The binding site on this cupin poses a mixed chemical problem. Its strands present aromatic side chains and backbone groups available for hydrogen bonding, while the neighboring loops carry both acidic and basic residues. A helical binder has to cover the nonpolar surface and still find partners for the polar groups it takes out of water.

Target sequence: MAGESDERAFGDIANKLLFENERVRIWEMRLEAGTTGPVHKHDCDHVLIQISGDRMAVVPEPDSQSEYKDYMEADVFPGNYFFVEKGGIEAARNVGKEDFHEIVVELKE

Starting minibinder, 85 residues: VSGRLTQEQLEAALERYLEREEVLAERIASEPFSPAERAAFRNVASNVSVHGAAYLRNGPTEKTSKSLQEILVQAEAVLDRVEAQ

Co-folded model of the target and the binder:
Amino acid sequence: MAGESDERAFGDIANKLLFENERVRIWEMRLEAGTTGPVHKHDCDHVLIQISGDRMAVVPEPDSQSEYKDYMEADVFPGNYFFVEKGGIEAARNVGKEDFHEIVVELKE
Amino acid sequence: VSGRLTQEQLEAALERYLEREEVLAERIASEPFSPAERAAFRNVASNVSVHGAAYLRNGPTEKTSKSLQEILVQAEAVLDRVEAQ
Repeated sequence: MAGESDERAFGDIANKLLFENERVRIWEMRLEAGTTGPVHKHDCDHVLIQISGDRMAVVPEPDSQSEYKDYMEADVFPGNYFFVEKGGIEAARNVGKEDFHEIVVELKE
Repeated sequence: VSGRLTQEQLEAALERYLEREEVLAERIASEPFSPAERAAFRNVASNVSVHGAAYLRNGPTEKTSKSLQEILVQAEAVLDRVEAQ
């Protein structure tokens, strides 16, 4: 057992747990402008729902298993939503001028 | 077209969509559209941009090709609805 990914300390995928049952886990994510959040691993398929912000980046780890394997930036548009398959290992970086706020819905299947 | 598109077909579909998206974006900027229509257009444009970038950057894999094709089907349906206004 190599253990490098197991020994890497992952943060929570978001800041505040809002709701959880046997099917879903719902989080609030907030990140101040100009900051980078902790590296985290997505063990669930999930839906992102943007509430407010300006521009965000994904900073993937070399062993990330998502379709987004490179650094990527995108504008934030309130009300936008995205379905994302599990396997990403990344940090969120707020590269915009506004604090970022979104809801994350993890699908436990 | 049913089933999985070839790489050539998928890239052509993406190109046709983007051309159509550009035309509709100009209309949305100059004509009265509802907030719901504007939001739907913005959302599919964002999703096509993100999935298209993943497809181009990670190469055409089964996963990126499937995701891009699925989002293009949804985006074309949204554009059809918005254009019918």

The binder meets the site with helices 2 and 3. Every structure and binding outcome described here is a prediction, with no experimental measurement behind it. Each trial makes one mutation in the running best and is compared with it.

## Trial 1: R42K

R42K, in helix 2 of the binder, is predicted to weaken binding severely. The arginine rests against target F77, whereas the lysine variant cannot be placed reliably on the target. Both side chains are positive, so charge alone seems insufficient, and the flat guanidinium group may suit the aromatic ring better than an amine does. R42 stays.

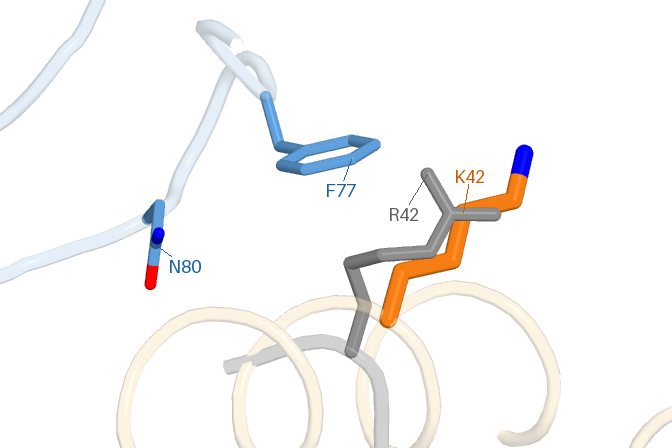
R42K is shown with the old side chain in gray, the new one in orange, and target F77 and N80 in blue. Each close-up shows one of several predicted models, with close polar atoms joined by dashes; the text counts only contacts that most of the models share.

## Trial 2: T64N

With T64N in helix 3, the design is much less likely to bind, by the model. The threonine only grazes target E67, and the variant yields no dependable complex. So slight a contact does not explain so large a loss. The threonine is kept.

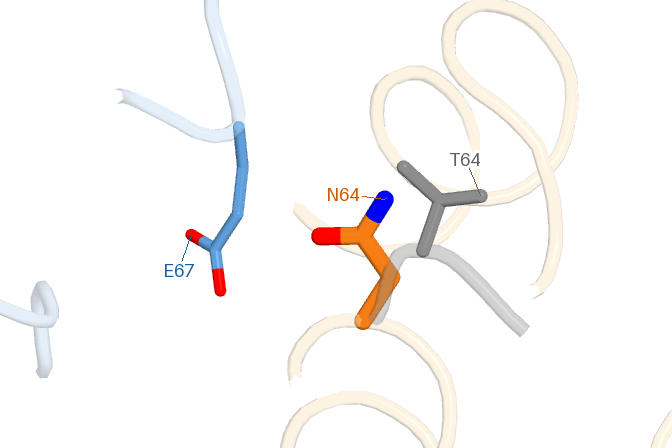
Binder mutation T64N is shown with target E67.

## Trial 3: E70R

Reversing a charge in helix 3 with E70R is predicted to strengthen binding. The glutamate has no lasting contact with the target, but the arginine forms a salt bridge with target E85. Elsewhere, binder T64 settles against target E67, and binder N43 loses a hydrogen bond to target Y81. The likely benefit is that an acidic loop residue now faces an opposite charge. E70R enters the running best.

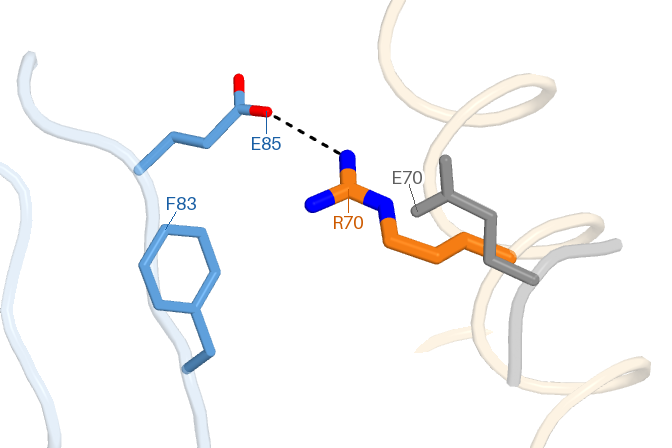
Binder mutation E70R is shown with target F83 and E85.

## Trial 4: V50L

V50L enlarges a nonpolar side chain in helix 2 and is predicted to be damaging. In the running best, the valine lies against target Y68; the leucine touches both Y68 and F82. Wider contact need not mean a better fit, and the longer side chain may crowd the space between these rings. Valine remains.

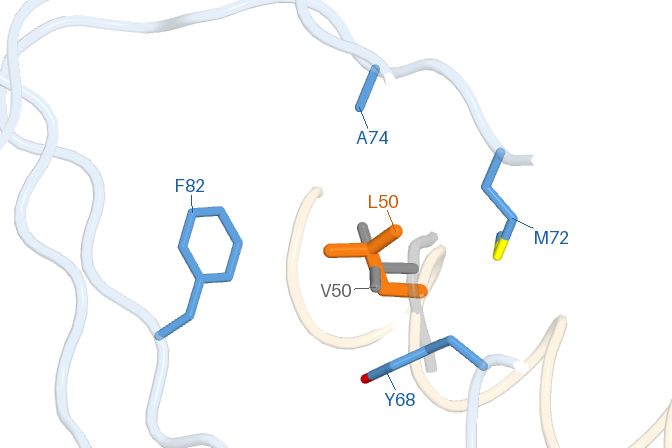
Binder mutation V50L appears with target Y68, M72, A74 and F82.

## Trial 5: K63N

The helix 3 mutation K63N is predicted to weaken binding greatly. The lysine hydrogen bonds to the backbone of target Q65 and K86 and lies along S66 and E85, linking two loops. With asparagine, the model finds no trustworthy arrangement of the complex. A short, neutral amide probably cannot span the same gap, and K63 is retained.

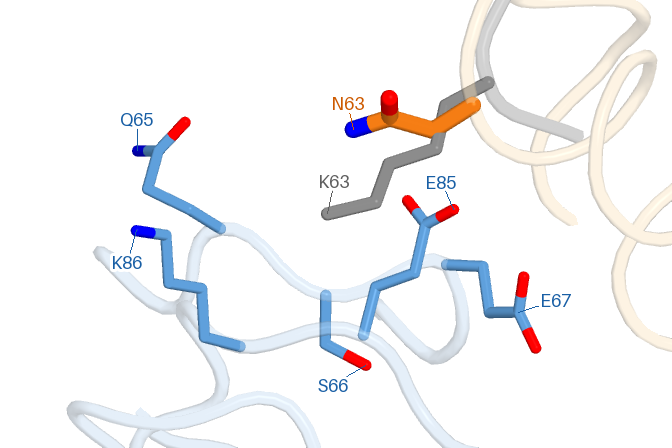
Binder mutation K63N is drawn with target Q65, S66, E67, E85 and K86.

## Trial 6: S46M

S46M, in helix 2, makes the design far less likely to bind, by the model. The serine hydrogen bonds to target N80 and sits against F82. The variant's placement is too uncertain for its contacts to be read, but methionine lacks the hydroxyl and plausibly needs more room than the strand allows. The running best is unchanged.

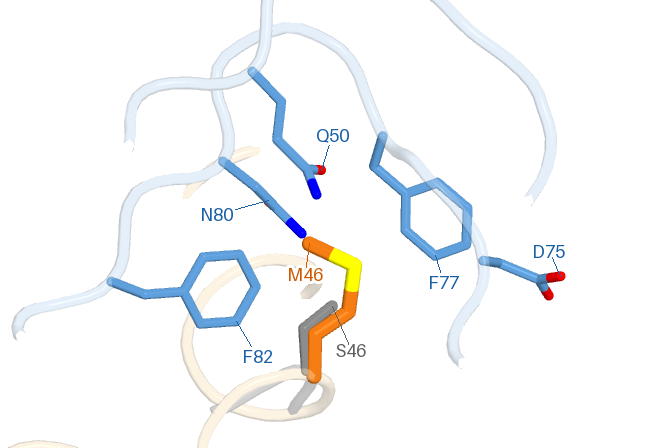
The S46M variant is laid onto the earlier design's pose, with target Q50, D75, F77, N80 and F82 drawn.

## Trial 7: H51K

H51K, also in helix 2, is predicted to strengthen binding greatly. The histidine hydrogen bonds to target E67 and Y68. The lysine lies along both, keeps a hydrogen bond to Y68, forms a salt bridge with E67 and donates a hydrogen bond to the backbone of target F83. Meanwhile, binder K66 gains a salt bridge with target E85, and binder A54 loses touch with target E67.

A flexible chain ending in a positive amine seems well suited to a spot where a carboxylate, a hydroxyl and a backbone carbonyl converge. H51K is carried forward with E70R.

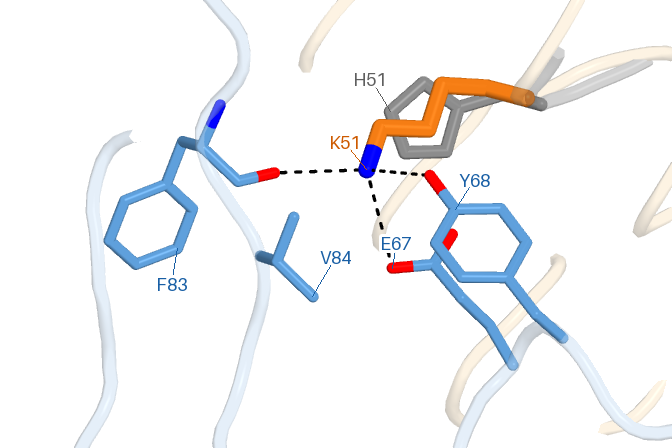
Binder mutation H51K is shown with target E67, Y68, F83 and V84.

## Trial 8: P32D

P32D, in a binder loop, is predicted to be tolerated, with little change either way. Neither residue makes a persistent contact with the target, which probably accounts for the indifference. Binder R42 gains a hydrogen bond to the backbone of target P78, without evident benefit. The running best keeps its proline.

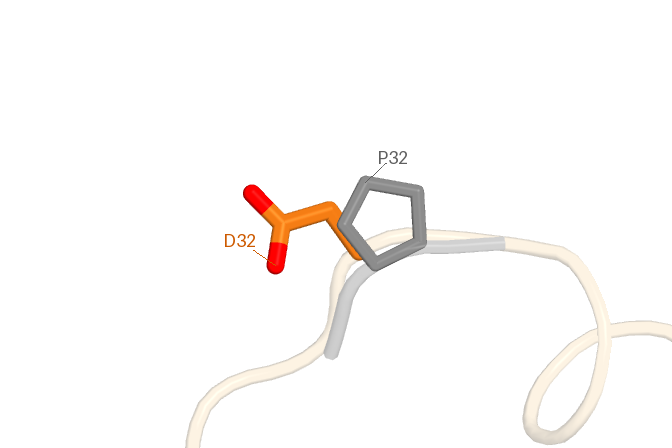
Binder mutation P32D is shown with no target residue close enough to be drawn.

## Trial 9: N47F

Placing an aromatic ring in helix 2 with N47F is predicted to be highly damaging. The asparagine hydrogen bonds to the backbone of target Y81 and rests on F82, while the variant has no well-defined position on the target. Phenylalanine cannot make that hydrogen bond, and its bulk may prevent the helix from seating against the strand. N47 stays.

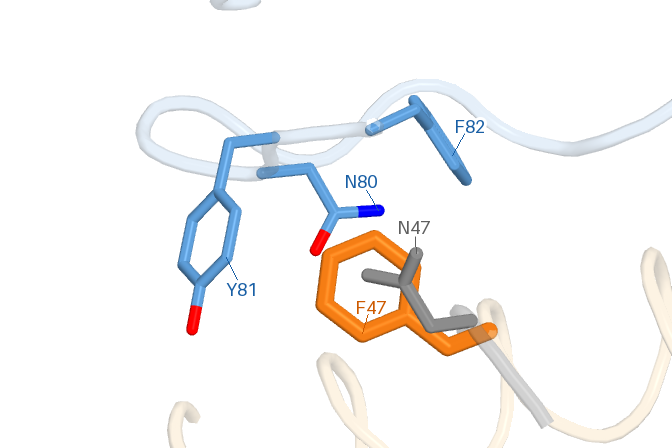
Binder mutation N47F appears with target N80, Y81 and F82.

## Trial 10: N58D

N58D, toward the end of helix 2, is predicted to weaken binding. The asparagine hydrogen bonds to the backbone of target E67 and D70 and touches K69. The aspartate still touches K69 and bonds to that residue's backbone instead, but it brings a negative charge close to target D70. Since the two side chains are similar in shape, repulsion is a reasonable explanation. The mutation is set aside.

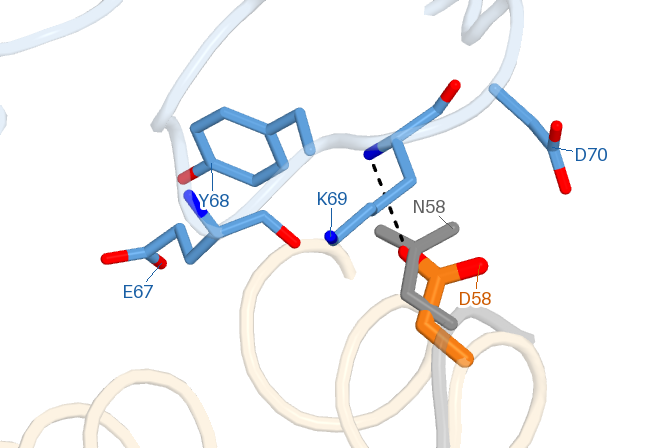
Binder mutation N58D is drawn with target E67, Y68, K69 and D70.

## Trial 11: N47W

With N47W in helix 2, the design is much less likely to bind, by the model. The tryptophan preserves the asparagine's hydrogen bond to the target Y81 backbone and its contact with F82. It also lies against Y81 and hydrogen bonds to target N80.

Its neighbors shift, however. Binder N43 loses both its packing against target Y81 and its hydrogen bond to that backbone, and binder S46 trades target F82 for F77. Together with N47F, this suggests that a large ring here disturbs the seating of the helix even when it can hydrogen bond. Asparagine is again retained.

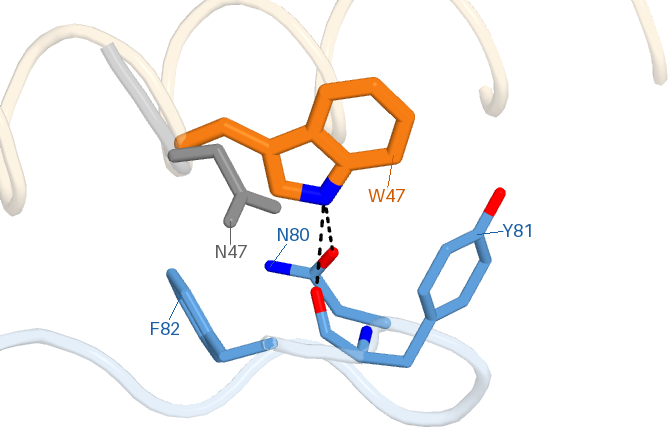
Binder mutation N47W is shown with target N80, Y81 and F82.

## Trial 12: K66R

K66R exchanges one basic residue for another in helix 3 and is predicted to be advantageous. Both form a salt bridge with target E85, so the contacts alone do not explain the gain. Arginine's longer reach and broader charged group may meet the carboxylate with better geometry. K66R joins E70R and H51K in the running best.

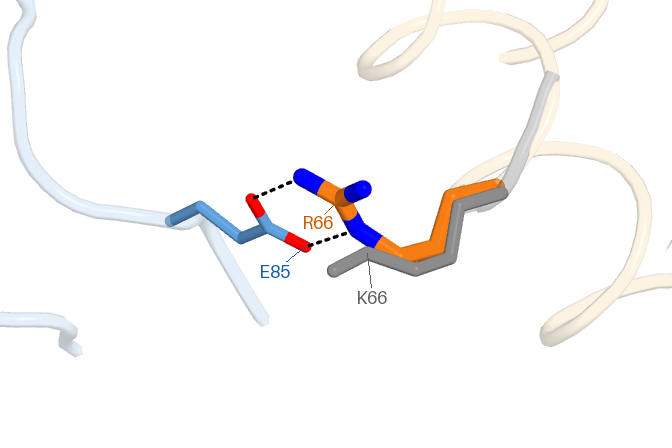
Binder mutation K66R appears with target E85.

## Trial 13: R42E

The charge reversal R42E, in helix 2, is predicted to weaken binding severely. Like the arginine, the glutamate touches target F77. The variant even gains a backbone hydrogen bond between binder N43 and target N80, and a hydrogen bond between binder Q74 and target Y81. The loss may therefore lie in the nature of the F77 contact: guanidinium can stack favorably on an aromatic face in a way that neither glutamate nor lysine reproduces. R42 is kept.

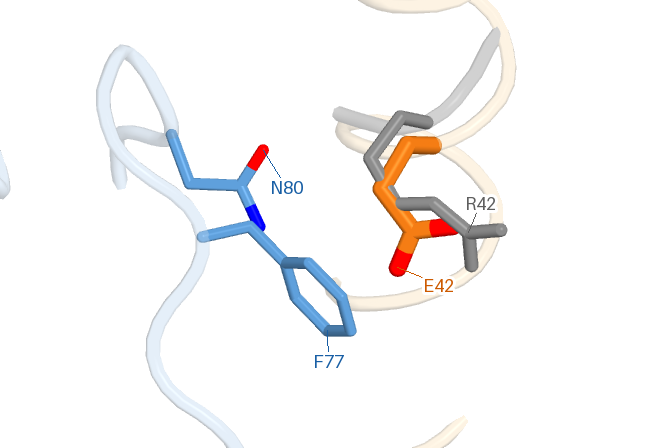
Binder mutation R42E is drawn with target F77 and N80.

## Trial 14: S46F

S46F, in helix 2, is predicted to be very damaging. Where serine hydrogen bonds to target N80 and contacts F82, phenylalanine leaves the model without a credible complex. As with methionine, the side chain is larger and has no hydroxyl. The position appears to need a small polar residue, although these variants do not separate size from hydrogen bonding. Serine remains.

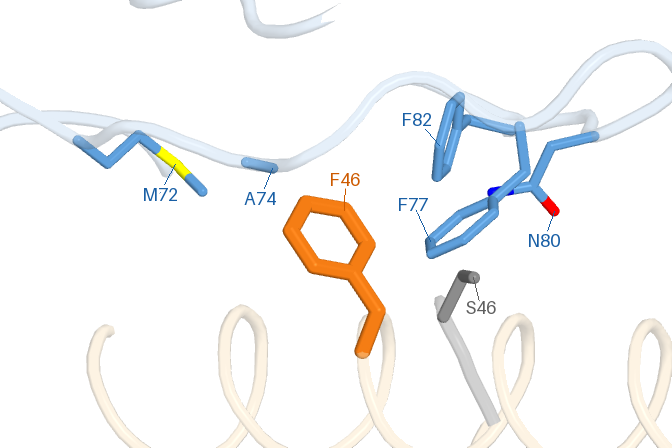
Binder mutation S46F is shown with target M72, A74, F77, N80 and F82.

## Trial 15: A53L

A53L, in helix 2, leaves predicted binding about the same. The alanine scarcely reaches target M72, and the leucine makes fuller contact with it. Any gain from this nonpolar contact may be offset by the cost of holding a longer side chain still. The mutation is not carried forward.

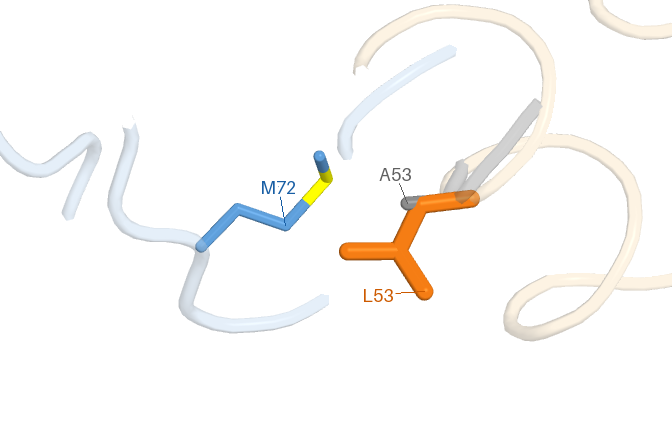
Binder mutation A53L appears with target M72.

## Trial 16: K51Y

K51Y, in helix 2, makes the design less likely to bind, by the model. The tyrosine still touches target E67 and hydrogen bonds to the F83 backbone, but it loses the lysine's salt bridge with E67 and its contacts with Y68. New packing between binder S67 and target E67 does not compensate. Lysine outperforms both histidine and tyrosine, which points to the value of a flexible, positive side chain here. K51 stays.

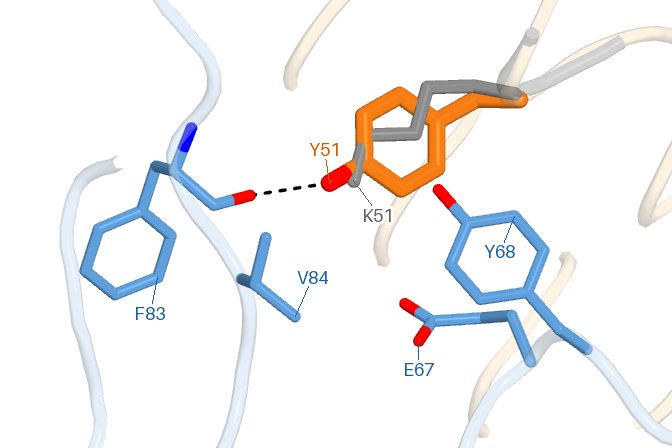
Binder mutation K51Y is drawn with target E67, Y68, F83 and V84.

## Trial 17: N58M

N58M, in helix 2, is predicted to be tolerated, with no clear gain. The asparagine hydrogen bonds to the backbone of target E67 and touches K69. The methionine gives up that bond and lies across target Y68, K69, D70 and M72, apparently an even exchange. This supports the inference that aspartate's difficulty here is its charge. The running best keeps N58.

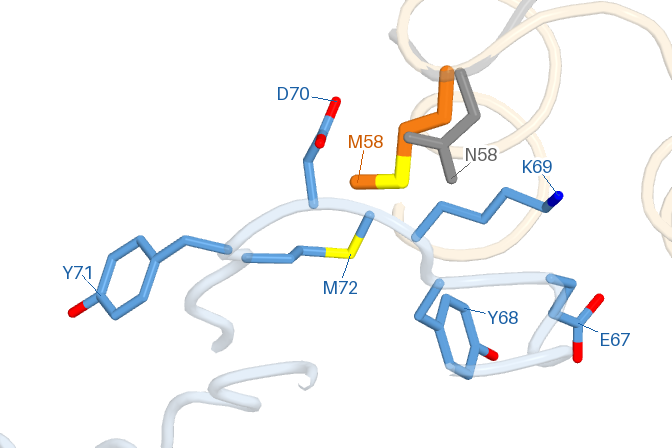
Binder mutation N58M is shown with target E67, Y68, K69, D70, Y71 and M72.

## The resulting design

The best design of the series carries E70R, H51K and K66R. By the model, it is far more likely to bind than the starting design, and its interface is predicted with confidence.

Final sequence: VSGRLTQEQLEAALERYLEREEVLAERIASEPFSPAERAAFRNVASNVSVKGAAYLRNGPTEKTSRSLQRILVQAEAVLDRVEAQ

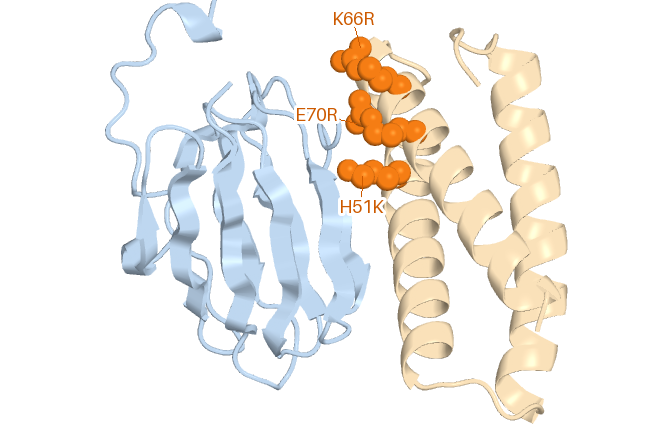
The whole final complex is shown with the target in pale blue, the binder in pale orange, and the side chains that differ from the start as orange spheres.

## What this target wants from a binder

Along the target's strands, the predictions favor compact polar side chains on helix 2. Binder N43 and N47 hydrogen bond to the backbone of target Y81, and binder S46 bonds to target N80. On either side of this group, they favor arginine at binder position 42 against target F77, and valine over leucine at position 50 against target Y68.

At the target's loop glutamates, the predictions favor long, positive side chains. Binder K51 pairs with target E67, binder R66 and R70 pair with target E85, and binder K63 reaches the backbone of both loops. Lysine and arginine are not interchangeable, since arginine is preferred at binder positions 42 and 66.

The changes to avoid in the binder, by the model, are bulky residues at 46 and 47, acidic residues at 42, 58 and 70, rings in place of lysine at 51, and asparagine at 63 or 64. Aspartate at 32, leucine at 53 and methionine at 58 are tolerated but bring no predicted gain in binding.